# Nanobody recognition of a DUF3850 domain-containing protein

The target was a DUF3850 domain-containing protein from Rosenbergiella.

Target sequence: MAVIHELKINPEYFVEVKDGRKKAELRKADREFLRGDYLLLREWNGYRFDRQLPVKVTHILPVRDFIPGGDDWVIMSFRMVTLDDISEIISAKVNDAGESL

Starting nanobody, numbered sequentially along the chain: EVQLQASGGGFVQPGGSLRLSCAASGAIRNPFFHGWFRQAPGKEREFVSAITTGGGGFHYYADSVKGRFTISRDNSKNTVYLQMNSLRAEDTATYYCAWVGGDSRGRLFVYWGQGTQVTVSS

Backbone model:
Amino acid sequence: MAVIHELKINPEYFVEVKDGRKKAELRKADREFLRGDYLLLREWNGYRFDRQLPVKVTHILPVRDFIPGGDDWVIMSFRMVTLDDISEIISAKVNDAGESL
Amino acid sequence: EVQLQASGGGFVQPGGSLRLSCAASGAIRNPFFHGWFRQAPGKEREFVSAITTGGGGFHYYADSVKGRFTISRDNSKNTVYLQMNSLRAEDTATYYCAWVGGDSRGRLFVYWGQGTQVTVSS
């Protein structure tokens, strides 16, 4: 099952993601990021969260393979969540939720 | 532990309008989407619409409802709305709201509300 990772993002970069110009994040891998996971990018204005935006991780590039000192860093490529992604998530859980609740 | 209460269904003539509401309460984690599904008798439950949580997000619609339905959210009330215009007989169904978020380990999980009946008939 895919995991949702909440990440803070600067408002300037949030706008770039929202407008489709920014499609990657460089992050310290302090947890396991996997292809197919989701990032919930939360816009942080210095004292509170404002907007948020979901993206799906499509690729993980370990920085260590290219830059000395990059052992703890990854570049995550991502795309906007699509209608198909949402439909698949919700349709898959209908069978599970129908009995548990 | 998220609980969802859907309301606003009813009987309406073709071409009419209804507005559905879905209020979320309880332990909300990693809010991702609120969405609507519907199920007509003898058919599979199908996706209708979804909206990202938080401000500035995206709206998603099934092709069958684009241009007629509008999803919106009041973040202060944790409530999502579905404005349904130009209703057709084919829109007749029980409408279910869903909340998509993370469980205690951050994995995707879907919570369902009780259905509200929408009936479109001459």

All structures and effects described here came from computation, and none was measured by experiment.

## 1. G55N and V110Y

When G55N and V110Y were introduced, the predicted complex was about as tight as that of the parent, the best design so far. In CDR2, N55 hydrogen-bonded to target D50. In CDR3, Y110 kept valine's contact with target K93 and added hydrogen bonds to E99 and the K93 and V94 backbone. These additions brought no clear benefit, and the parent stayed.

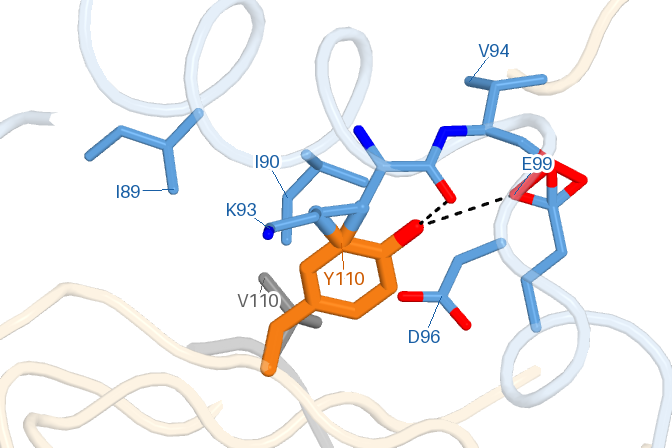
V110Y near target K93, V94 and E99, with the old side chain gray, the new one orange and target residues blue. In every panel, a dashed line is a polar contact in that particular model; the text follows the consensus of the predictions, so the two can differ.

## 2. F33N, A50R and G56D

F33N, A50R and G56D appeared to impair predicted binding and were dropped. The design could not be placed reliably on the target. In the parent, F33 (CDR1) lay against target P54, V81 and I86, and A50 (CDR2) against I86, while G56 made little contact. Polar or charged groups may have been costly to bury on this nonpolar patch.

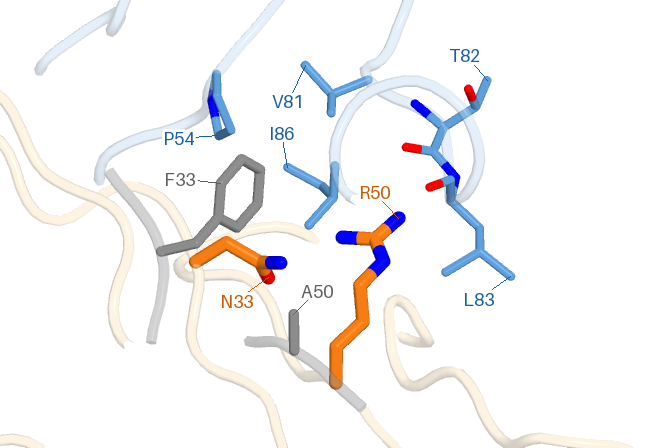
F33N and A50R beside target P54, V81 and I86.

## 3. G57R, G106A and F109I

With G57R, G106A and F109I, predicted affinity was essentially flat, and the parent was retained. Neither R57 nor I109 held a lasting target contact. Like glycine, A106 in CDR3 paired its backbone with that of target I4, an interaction that needs no particular side chain.

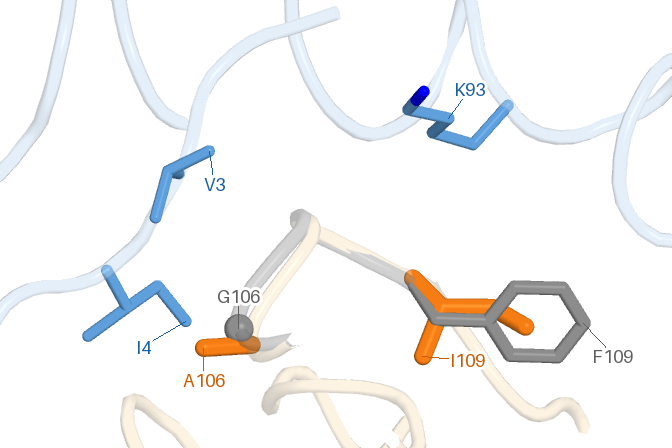
G106A and F109I with target V3, I4 and K93.

## 4. G102Y and L108P

When G102Y and L108P entered CDR3, the modelled complex became tighter, and this design became the parent. G102 had only grazed target I4, whereas tyrosine covered I4 and L40 and hydrogen-bonded to E6. P108 still touched target I89 but gave up leucine's contacts with I4 and Y38 and its backbone bond to A2. Tyrosine's ring and hydroxyl plausibly outweighed those losses, though the swaps were not separated.

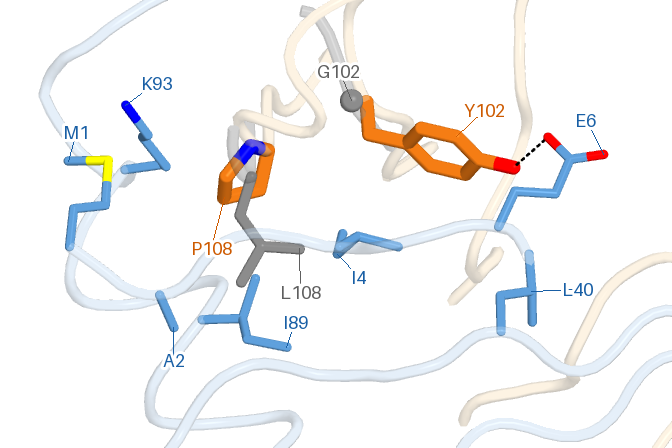
L108P and G102Y among target A2, I4, E6, L40 and I89.

## 5. T53Y and G54W

T53Y and G54W appeared to have little effect on predicted binding and were not kept. Binder position 53 lost its hydrogen bonds to target Q52, while W54 gained bonding and packing with that same residue. CDR2 may simply have traded one hold for another.

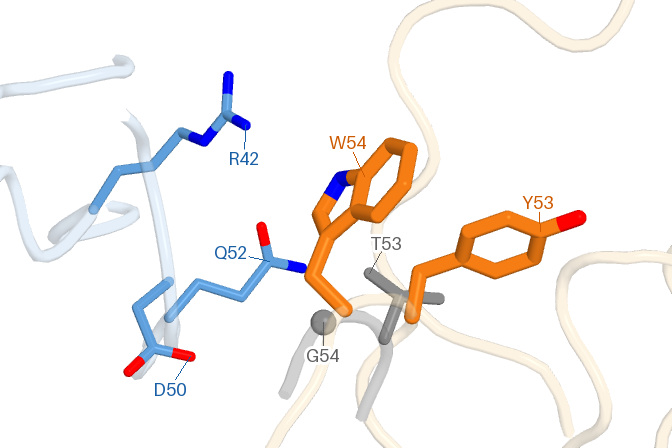
G54W and T53Y near target D50 and Q52.

## 6. F32E, Y102L and Y111Q

For F32E, Y102L and Y111Q, predicted affinity fell sharply, and the design was discarded. No dependable binding arrangement emerged. The parent's F32 and Y102 had shared target I4 and L40, and its Y111 had touched target L101. Removing these rings, while bringing a carboxylate to a hydrophobic surface, probably undermined the interface.

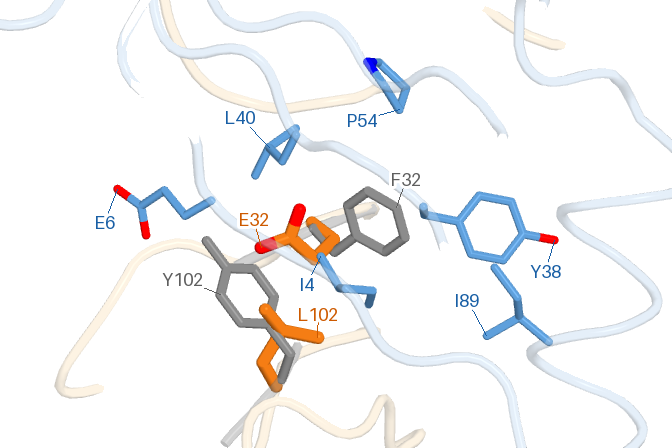
F32E and Y102L, laid onto the parent's pose, with target I4, E6, L40 and P54.

## 7. T53G and F58L

When T53G and F58L were made in CDR2, the predicted complex was tighter, and both were carried forward. G53 retained the backbone bond to target Q52, and L58 stayed on target L53 while leaving K18. Binder N30 and P108 gained hydrogen bonds to target Q52 and K93, respectively. Smaller side chains may have let the nanobody settle better.

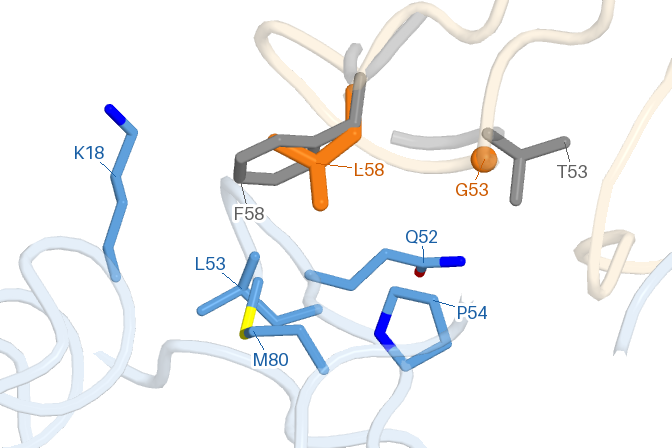
F58L and T53G with target K18, Q52 and L53.

## 8. P31K, Y102H and G106R

P31K, Y102H and G106R appeared to impair predicted binding severely, so the parent stood. K31 preserved the backbone bond to target Q52. H102 still bonded to target E6 but no longer reached L40. R106 added packing along target V3 to H5, yet came close to the like-charged target R31. Repulsion and lost nonpolar cover could both have contributed.

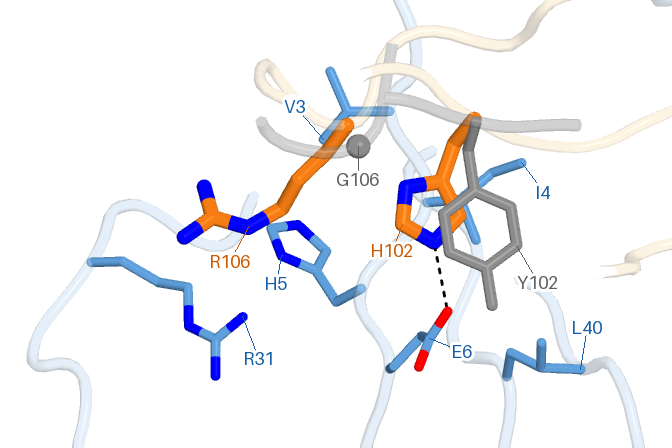
G106R and Y102H near target I4, E6, R31 and L40.

## 9. G54T and F109L

With G54T and F109L, expected affinity hardly moved, and neither swap was adopted. T54 only skirted target D50 and R51, and binder position 109 still lacked a stable contact. Elsewhere, binder P108 gained packing on target I4 while G55 lost its backbone bond to target D50.

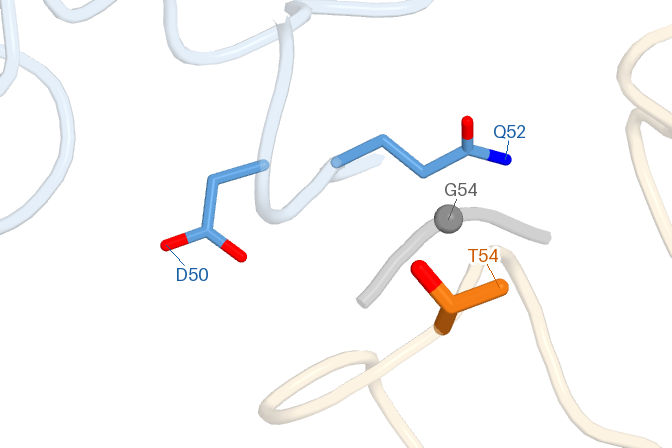
G54T beside target D50 and Q52.

## 10. F32Y and G53L

When F32Y and G53L were introduced, the modelled complex was weaker, leaving the parent in place. Y32 kept phenylalanine's packing and added a bond to the target L39 backbone. L53 of the binder rested on target Q52 instead of bonding to it, and binder N30 and G55 also lost hydrogen bonds. Disturbing CDR2 or burying a hydroxyl might explain the decline.

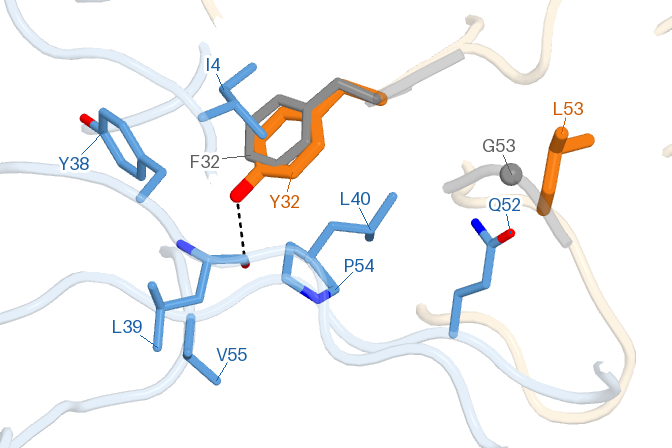
F32Y and G53L with target Y38, L39, L40 and Q52.

## 11. G106W and P108Y

G106W and P108Y appeared to weaken predicted binding greatly and were set aside. W106 kept its backbone pairing and spread over target V3, I4, H5 and R31. Y108 added packing on target I4 and I89 but lost proline's backbone bond to K93. The extra contacts did not explain the outcome, although such bulk may have strained CDR3.

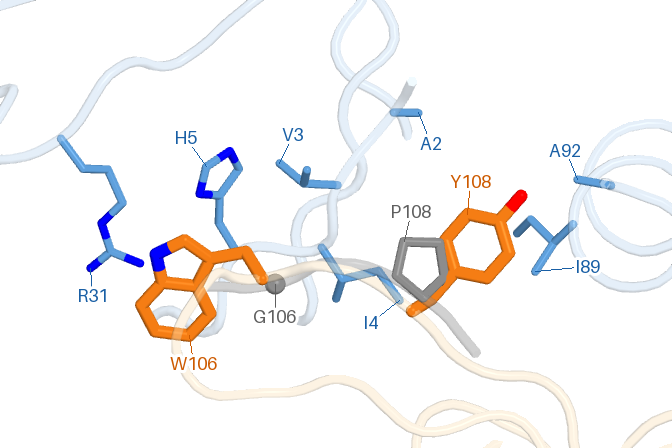
P108Y and G106W near target I4, H5, R31 and I89.

## 12. P31V, F33A and V110N

For P31V, F33A and V110N, predicted affinity rose, giving a new parent. V31 lost proline's backbone bond to target Q52, and A33 touched target I90 where phenylalanine had touched I86. N110 exchanged valine's packing for hydrogen bonds to the target I89 and I90 backbone. Framework F37 and F47 gained contacts with target S91 and S87, respectively. A smaller residue 33 and an amide at 110 may together have drawn the target helix closer.

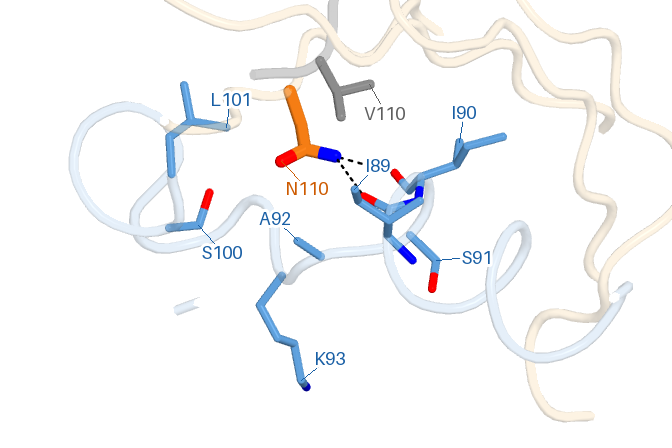
V110N beside target I89, I90 and K93.

## 13. F32W, G55Q and N110T

When F32W, G55Q and N110T were combined, the predicted complex was weaker, and the parent remained. W32 extended its packing to target L40 and I86. However, Q55 lost glycine's backbone pairing with target Q52 and leaned on R51, while T110 touched target I90 without asparagine's hydrogen bonds. Broader packing apparently did not repay those losses.

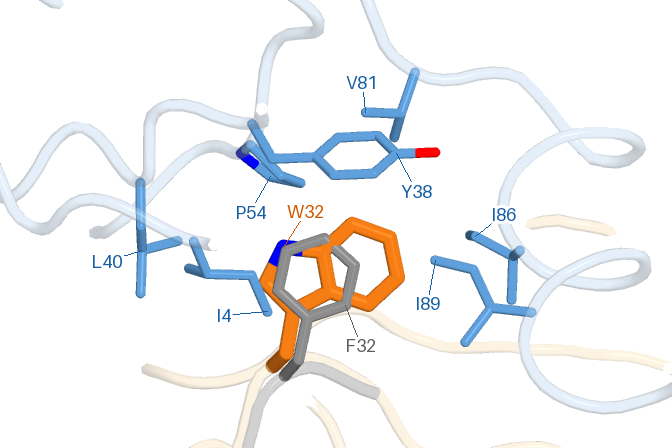
F32W among target I4, Y38, L40, P54 and I86.

## 14. F32L and N110M

F32L and N110M appeared to impair predicted binding heavily and were rejected. L32 held target I4 and Y38 but lost P54 and I89. M110 replaced hydrogen bonding with packing on target I90, K93 and V94. The nanobody shifted, forming a salt bridge from its R29 to target E6 but losing framework contacts with target S87 and S91. Either original residue may have helped fix its position.

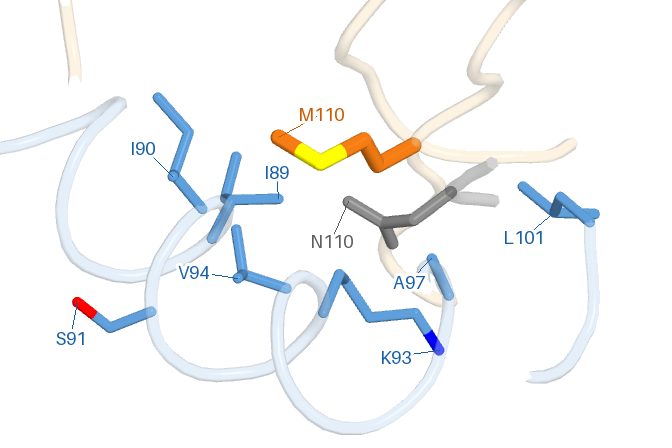
N110M with target I89, I90, K93 and V94.

## 15. Y102I and F109H

With Y102I and F109H, computed affinity dropped steeply, and the parent was kept. I102 touched only target I4, giving up L40 and the bond to E6, although binder N30 now bonded to E6. Position 109 again had no persistent contact, making the loss of tyrosine the likelier cause.

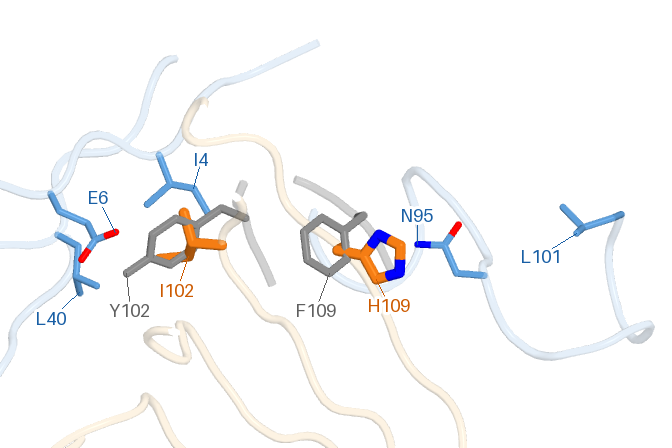
Y102I and F109H with target I4, E6, L40 and L101.

## 16. H34M and P108R

When H34M and P108R were introduced, the predicted complex was little different, and the parent stayed. Like histidine, M34 in CDR1 scarcely reached target I90. R108 kept proline's contacts with target M1 and I89, adding I4 and a bond to the A2 backbone, without evident net gain.

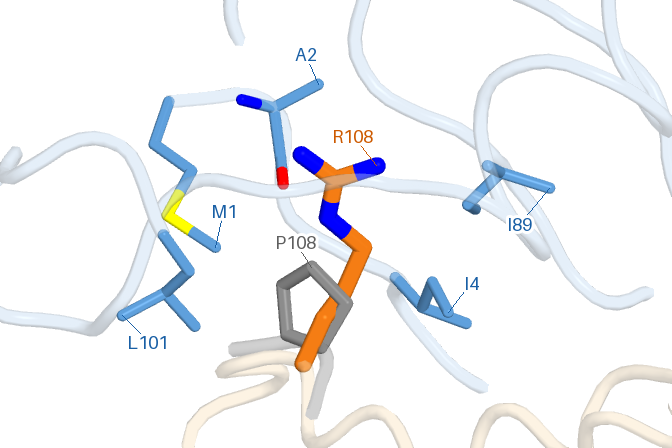
P108R near target M1, A2, I4 and I89.

## 17. H34M and F109L

H34M and F109L appeared to improve predicted binding, and both were carried forward. M34 remained marginal to target I90, and L109 made no regular contact. Binder F32 regained target L40, but it had also done so in design 16. Each swap had appeared earlier in a neutral design, and the contacts did not explain this gain.

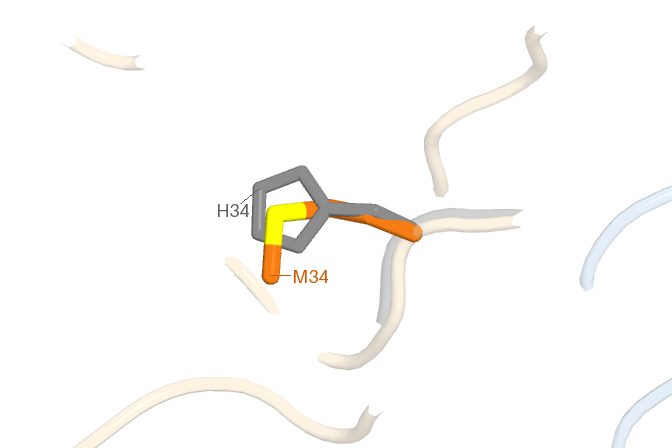
H34M, with no target residue close enough to be drawn.

## 18. F32V and N110F

For F32V and N110F, predicted affinity was far lower, and both were discarded. V32 retained target I4 but lost Y38, L40, P54 and I89. F110 lay against target I89, I90 and K93, but its ring could not replace the amide's hydrogen bonds. Both losses probably mattered.

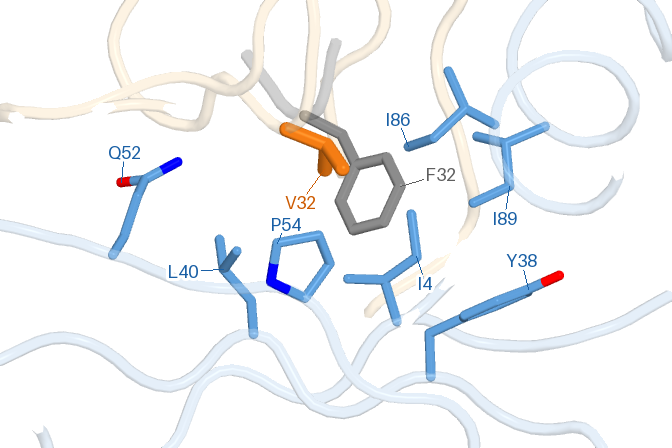
F32V with target I4, Y38, L40, P54 and I89.

## What the predictions favored

Design 17 was the best overall, with a confidently modelled interface and far better predicted binding than the start. It carried P31V, F33A, H34M, T53G, F58L, G102Y, L108P, F109L and V110N.

Final sequence: EVQLQASGGGFVQPGGSLRLSCAASGAIRNVFAMGWFRQAPGKEREFVSAITGGGGGLHYYADSVKGRFTISRDNSKNTVYLQMNSLRAEDTATYYCAWVGYDSRGRPLNYWGQGTQVTVSS

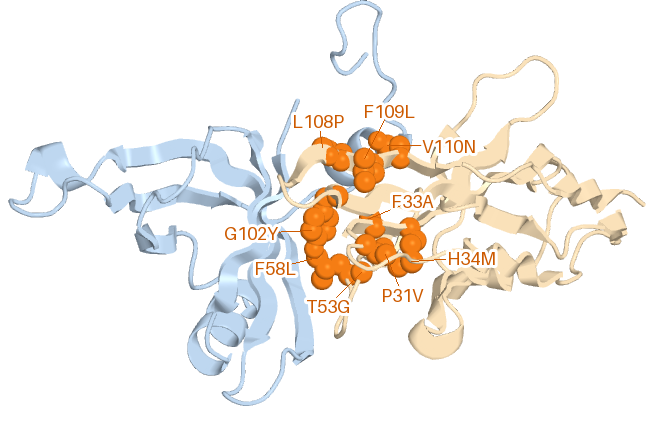
The final complex, with the target pale blue, the binder pale orange and side chains that differ from the start as orange spheres.

Because swaps came in groups, individual preferences remained inferences. The predictions favored phenylalanine at binder position 32, over target I4, Y38, L40, P54 and I89, and tyrosine at 102, combining packing on I4 and L40 with a bond to E6. Every design replacing either fared worse.

Against the target's helical stretch from L83 to S91, they favored the binder's framework aromatics F37, F47, Y60 and W112, nonpolar V100, small A33 and A50, and an amide at 110 to bond with the backbone. Binder glycines 53, 55 and 106 supplied backbone bonds to target Q52 and I4, while L58 and P108 added compact nonpolar contacts.

The predictions argued against charge on the hydrophobic patches, bulky or positive side chains at binder position 106 near target R31, and exchanging backbone hydrogen bonds for packing alone.